Target, a bacterial RNA polymerase sigma factor (possibly one domain of it): MESFERTVMPLLDDAYTLARHLVHDEHDAQDVVQEVYLRAWRHYASFRGGDARPWLLTIVRNCCYTMRRSTRASRDTIEYVDEEHGVPSGGQQSADAGALADSNRAELRRALDQLAPEFREAIVLRELQDLSYKEIARVTGAPIGTVMSRLARARRQLQQALGLGAGEKS

Starting binder, a 116-residue nanobody: QVQLVESGGGLVRTGGSLRLSCAASGSSLITYTVKWYRQAPGLQREWIATIFILRRPRYASSVEGRFTGSRENEETVYLYLNNLEPEDTAVYYCEVYNFLTDPTYWGQGTQVTVSS

The site is mostly helical. The target presents leucines (Leu108, Leu128, Leu158, Leu162) among acidic residues (Asp13, Asp14, Glu127) and polar or basic ones (Asn104, Arg105, Arg155, Gln159), and the nanobody approaches mainly through its CDR2 and CDR3 loops. Residues are numbered sequentially along each chain, without an antibody scheme, and substitutions always belong to the binder.

All structures and effects are computed, not measured. Each mutant is built on and compared with the current lead, initially the starting binder.

## Mutant 1

In T50S+R58T+F99V, Thr50 originally grazes target Asp130, Arg58 forms a salt bridge with target Asp14, and Phe99 lies against target Leu108 and Glu127. Predicted affinity falls sharply, and the mutant is dropped. No reliable complex emerges; losing a charge pair and hydrophobic bulk together may be responsible.

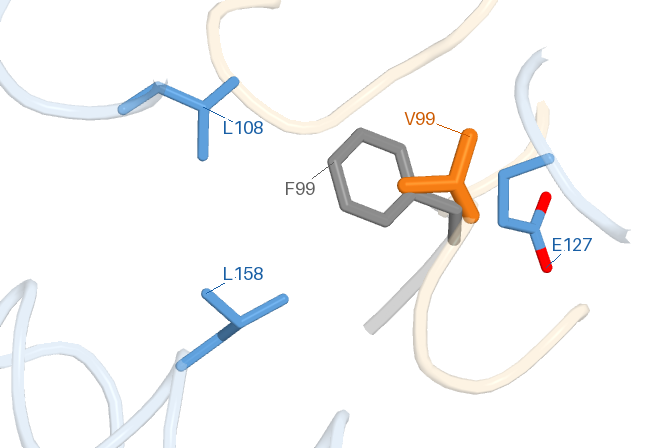
F99V overlaid on the earlier pose by target Leu108, Glu127 and Leu158, with the old side chain gray, the new one orange and target residues blue. The close-ups each come from a single predicted structure, whose polar contacts are dashed; some don't hold up in repeat predictions, and the text doesn't count them.

## Mutant 2

T31Y+F99L+D102A replaces Thr31, which just reaches target Leu162 and Leu164, Phe99 again, and Asp102, which has no stable contact. The mutant is predicted to bind more tightly and becomes the current lead. Tyr31 rests on target Leu108, Leu162 and Leu164, while Leu99 keeps the phenylalanine's contacts, including a backbone hydrogen bond to target Arg155. Fuller coverage of the leucines plausibly outweighs a lost hydrogen bond from binder Tyr97 to target Glu127.

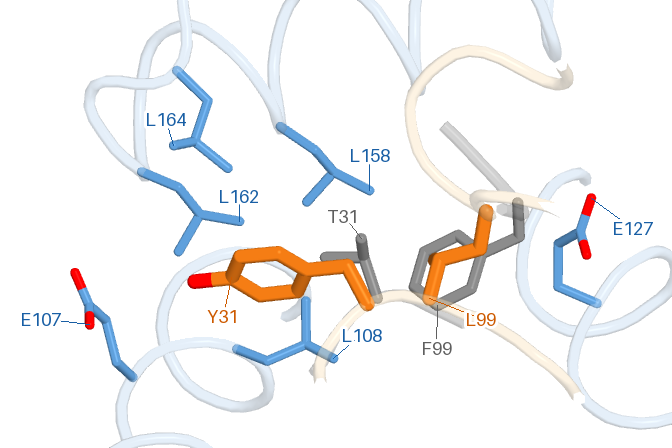
F99L and T31Y near target Leu108, Glu127, Leu162 and Leu164.

## Mutant 3

Before I30T+Y97H+T104D, Ile30 brushes target Asn104, Tyr97 brushes target Glu127 and Asp130, and binder Thr104 has no lasting partner. Predicted affinity rises, and all three are carried forward. Thr30 settles against Asn104, His97 hydrogen-bonds to Glu127, and binder Asp104 stays free. Smaller polar side chains may suit these polar neighbours, but no substitution can be credited individually.

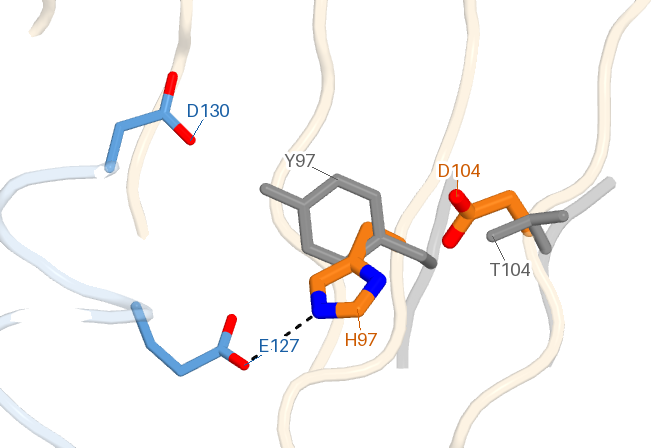
Y97H and T104D, with target Glu127 and Asp130.

## Mutant 4

L54M+H97L+L100V alters Leu54 (against target Arg105, Leu108, Arg109 and Leu128), His97 (bonded to target Glu127) and Leu100 (against target Leu158, Gln159 and Leu162). The mutant is predicted to bind far more weakly and is discarded. The pose shifts: Met54 trades target Arg105 for Leu112, Leu97 loses the hydrogen bond, and Val100 disengages. Valine may be too short to reach the target's leucines.

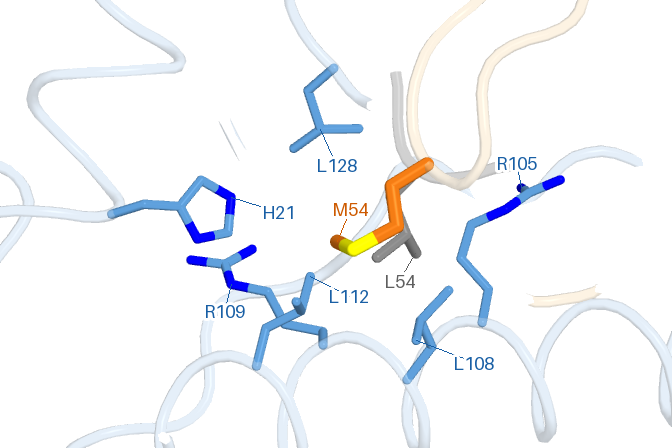
L54M among target Arg105, Leu108, Arg109, Leu112 and Leu128.

## Mutant 5

R56S shortens an arginine that, in the current lead, only skims target Asp13. Predicted affinity is essentially unchanged, so Arg56 stays. Ser56 hydrogen-bonds to Asp13, suggesting that a small polar group serves about as well as a positive charge here.

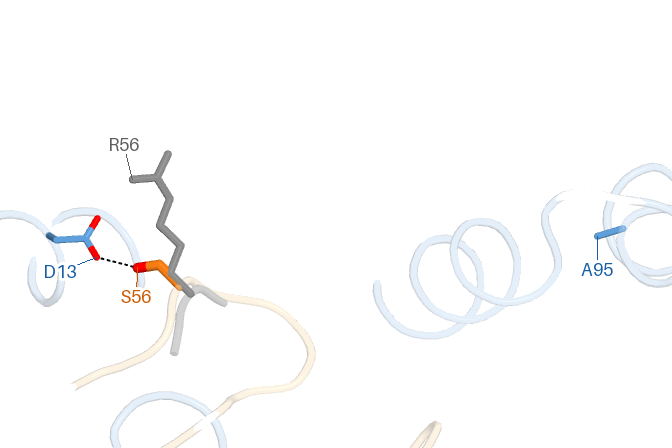
R56S beside target Asp13 and Ala95.

## Mutant 6

Y31H+R55D+R58I removes Tyr31 from target Leu108 and Leu162, along with two arginines. Arg55 pairs with target Asp13 and Asp14 and hydrogen-bonds to Gln129 and the Leu128 backbone; Arg58 also pairs with Asp14. A large fall in predicted affinity leaves the lead unchanged. The complex cannot be modelled with confidence, probably because the salt bridges vanish and Asp55 brings negative charge to an acidic patch.

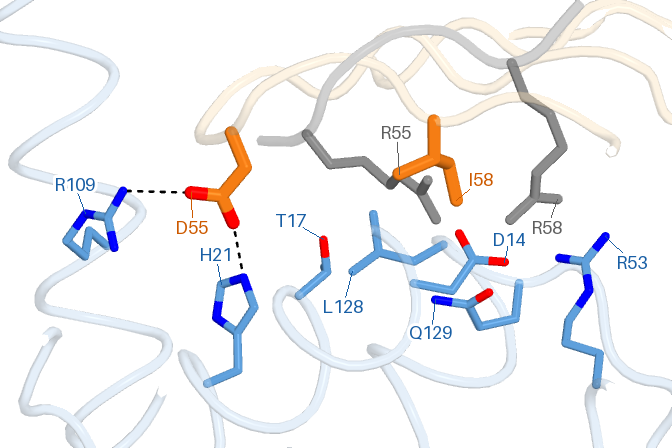
R55D and R58I, with target Asp14, Thr17, Arg53, Leu128 and Gln129.

## Mutant 7

T30A+I53P+R56S changes Thr30, Ile53 and Arg56, which touch target Asn104, Leu108 and, lightly, Asp13. The mutant is predicted to bind more weakly and is not kept. Ala30 retains only slight contact, Pro53 meets target Leu108 and Leu128, and Ser56 again bonds to Asp13. Since R56S alone is neutral, suspicion falls on the other two; proline may strain the CDR2 backbone.

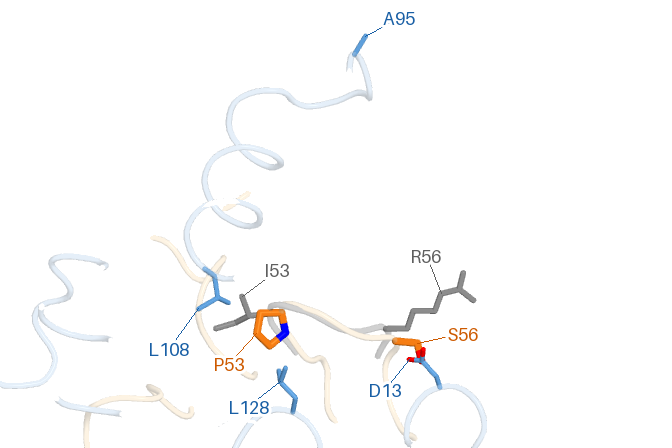
I53P and R56S, with target Asp13, Leu108 and Leu128.

## Mutant 8

In F52R+L54Q+L99D, the original Phe52 covers target Glu127 and Leu128, while Leu54 and Leu99 both contact target Leu108. Predicted affinity drops steeply, and the lead stands. No dependable pose is found, consistent with the cost of burying charged or polar groups against leucines.

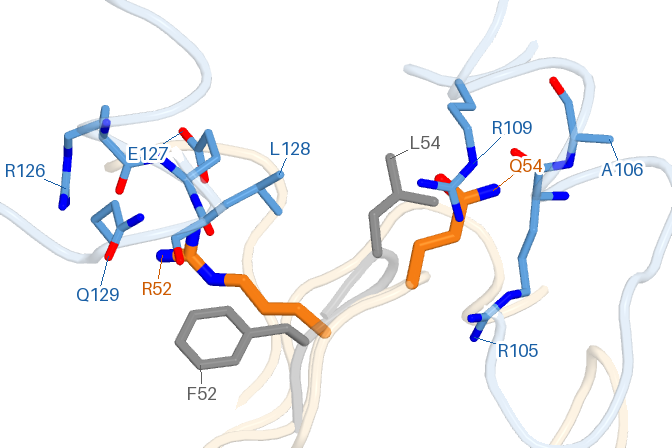
L54Q and F52R overlaid on the earlier pose, near target Arg105, Arg109, Glu127 and Leu128.

## Mutant 9

N98R replaces a CDR3 asparagine with no persistent target contact. The mutant is predicted to bind much more weakly and is set aside. Arg98 gains a salt bridge to target Glu168, so the contacts do not explain the loss. Asn98 might help shape the loop.

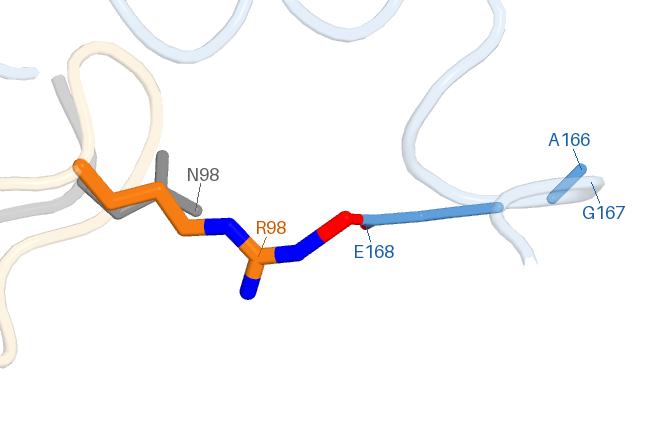
N98R near target Ala166, Gly167 and Glu168.

## Mutant 10

Y31L+R58Q+L100D substitutes Tyr31 and Leu100, both on target Leu162, and Arg58, a partner of target Asp14. Predicted affinity falls heavily, and none is retained. In a shifted pose, Leu31 meets target Arg155, Leu158, Gln159 and Leu164, Gln58 loses contact, and Asp100 moves to target Ser132 and Tyr133. The missing salt bridge and aspartate's poor match to the leucines may both unseat the binder.

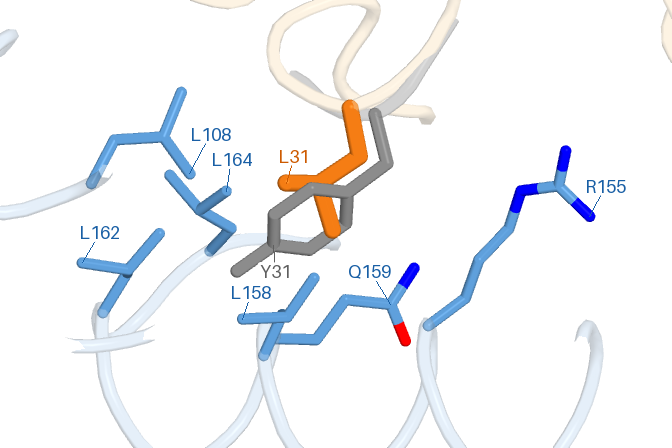
Y31L, with the old binder overlaid on the new pose, near target Arg155, Leu158, Gln159 and Leu164.

## Mutant 11

Y31F+R56Y+L99E changes Tyr31 and Leu99, which share target Leu108, and Arg56, at the fringe of target Asp13. Much weaker binding is predicted, so the lead remains. No trustworthy complex results. Glu99 is the likeliest cause, since it would place an acid beside target Leu108 and the like-charged Glu127.

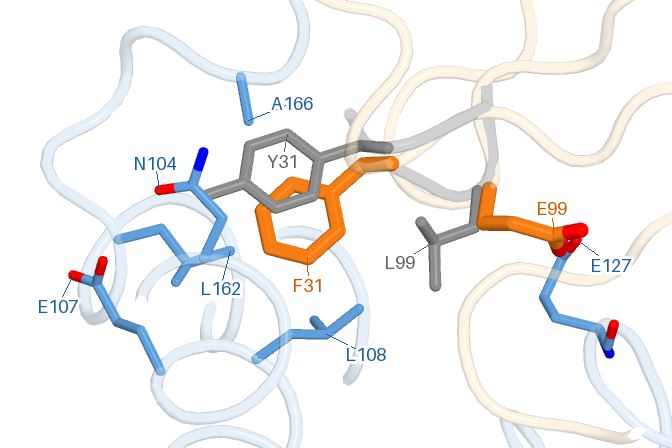
Y31F and L99E overlaid on the earlier pose, near target Leu108, Glu127 and Leu162.

## Mutant 12

P103E replaces a CDR3 proline that makes no stable contact with the target. The mutant is predicted to bind more tightly and takes over as the current lead. Glu103 makes no stable contact either, so any explanation is indirect, perhaps altered loop flexibility or overall charge.

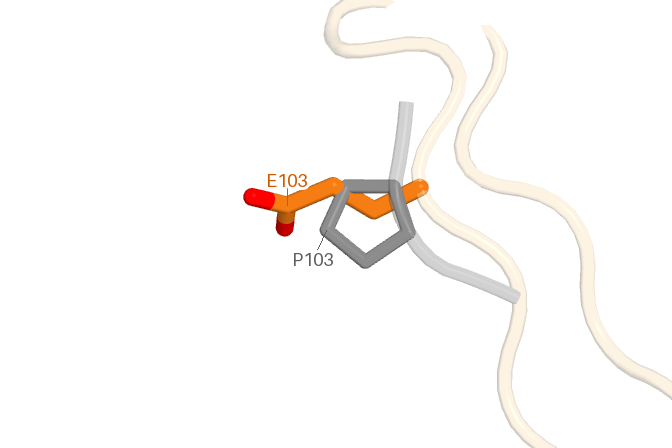
P103E, with no target residue close enough to draw.

## Mutant 13

Before T33N+L99Y+L100N, Thr33 grazes target Glu127, Leu99 contacts target Leu108 and Glu127, and Leu100 contacts target Leu158 and Leu162. Predicted affinity falls markedly, and the mutant is abandoned. Asn33 bonds to the Glu127 backbone, but Tyr99 leaves Leu108, Asn100 touches only target Gln159, and binder Arg58 loses its salt bridge. New polar contacts apparently cannot replace the hydrophobic ones.

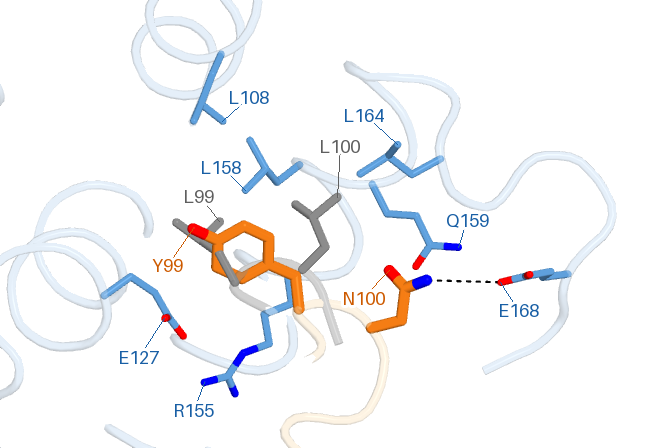
L99Y and L100N near target Leu108, Glu127, Leu158 and Gln159.

## Mutant 14

T30A alone trims the threonine resting on target Asn104. Predicted affinity holds steady, and the lead keeps Thr30. Ala30 still contacts Asn104, and binder Tyr31 regains target Leu108. This tolerance points to I53P as the likelier liability in mutant 7.

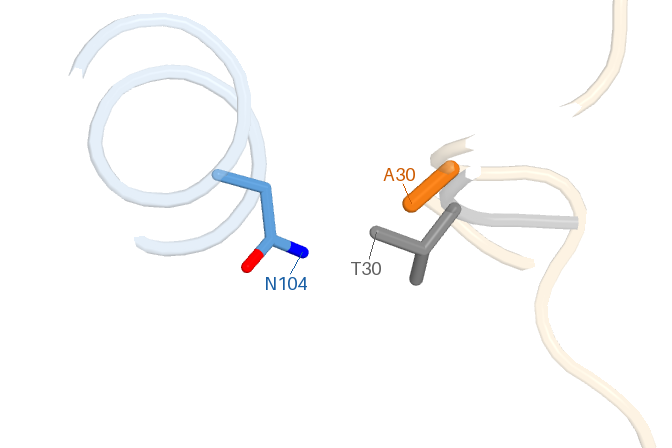
T30A beside target Asn104.

## Mutant 15

K35R+L54S+A102P alters Lys35 (salt-bridged to target Asp130), Leu54 (against target Arg105, Leu108 and Leu128) and Ala102 (just reaching target Arg155). The mutant is predicted to bind more weakly and is not adopted. Arg35 keeps the bridge but nears target Arg126, Ser54 only grazes the leucine's partners, and Pro102 still skims Arg155. Looser packing and charge repulsion may each contribute.

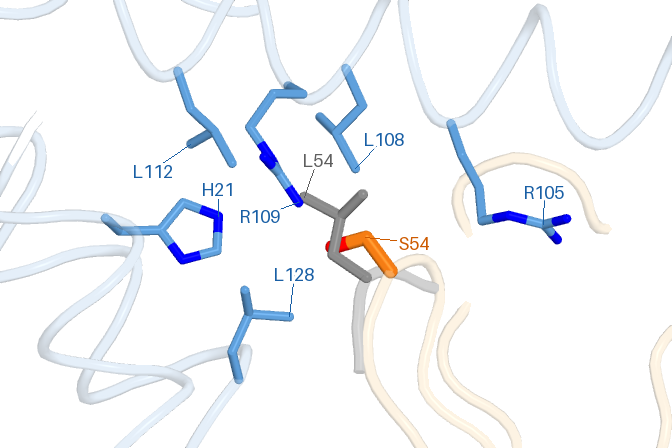
L54S near target Arg105, Leu108 and Leu128.

## Mutant 16

H97N replaces the histidine hydrogen-bonded to target Glu127. There is no appreciable change in predicted affinity, and His97 stays. Asn97 makes only marginal contact with Glu127, implying that this bond contributes little.

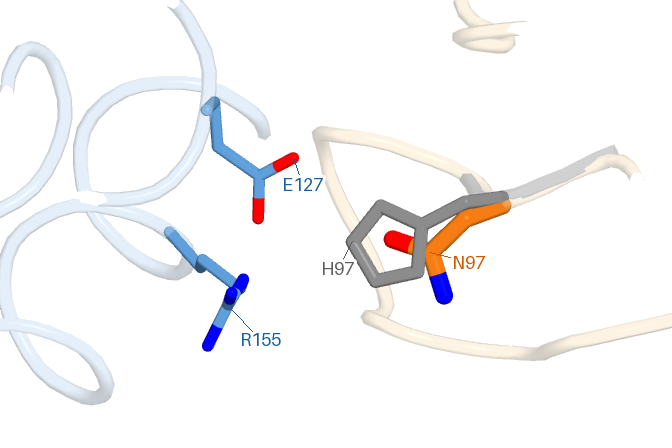
H97N near target Glu127 and Arg155.

## Mutant 17

Y31M+T33V+I53S changes Tyr31 (on target Leu162 and Leu164), Thr33 (grazing target Glu127) and Ile53 (on target Leu108). Predicted affinity falls, leaving the lead in place. Met31 contacts Leu108 and Leu162, Val33 still grazes Glu127, and Ser53 exchanges packing for a backbone hydrogen bond to target Arg105. Reduced hydrophobic coverage is a plausible cause.

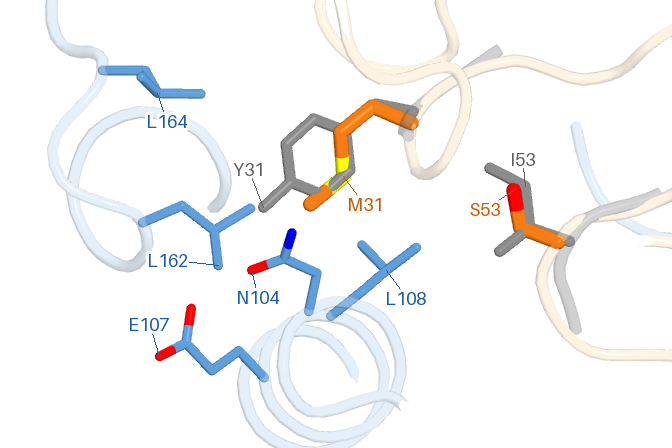
Y31M and I53S near target Leu108, Leu162 and Leu164.

## Final design

The best design is mutant 12, carrying I30T+T31Y+Y97H+F99L+D102A+P103E+T104D. It is predicted to bind far more tightly than the starting nanobody, with a confidently modelled interface.

Final sequence: QVQLVESGGGLVRTGGSLRLSCAASGSSLTYYTVKWYRQAPGLQREWIATIFILRRPRYASSVEGRFTGSRENEETVYLYLNNLEPEDTAVYYCEVHNLLTAEDYWGQGTQVTVSS

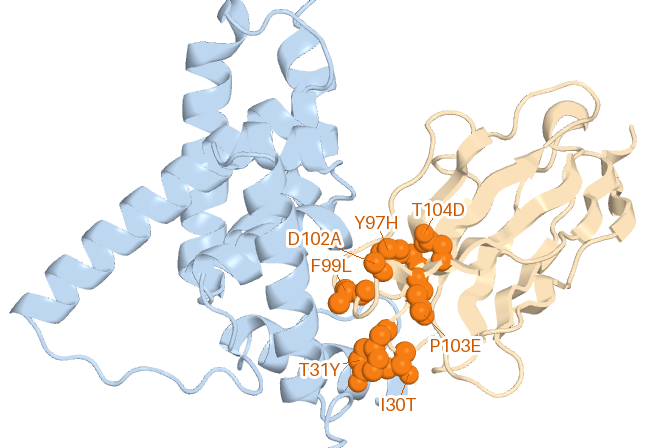
The final complex, with the target pale blue, the binder pale orange and side chains that differ from the start as orange spheres.

The predictions favor hydrophobic coverage of the target's leucines: binder Phe52, Ile53, Leu54 and Leu99 around target Leu108 and Leu128, and binder Tyr31 and Leu100 across target Leu158, Leu162 and Leu164. They also favor positive partners for the target's acids, with binder Arg55 and Arg58 at Asp14 and binder Lys35 at Asp130. These preferences are inferred largely from combined substitutions.

Single substitutions indicate that binder positions 30, 56 and 97 tolerate alanine, serine and asparagine, respectively, and that glutamate is preferred to proline at 103. The predictions argue against polar or much smaller side chains at 53, 54, 99 and 100, removal of Arg55 or Arg58, and arginine at 98, even though it adds a salt bridge.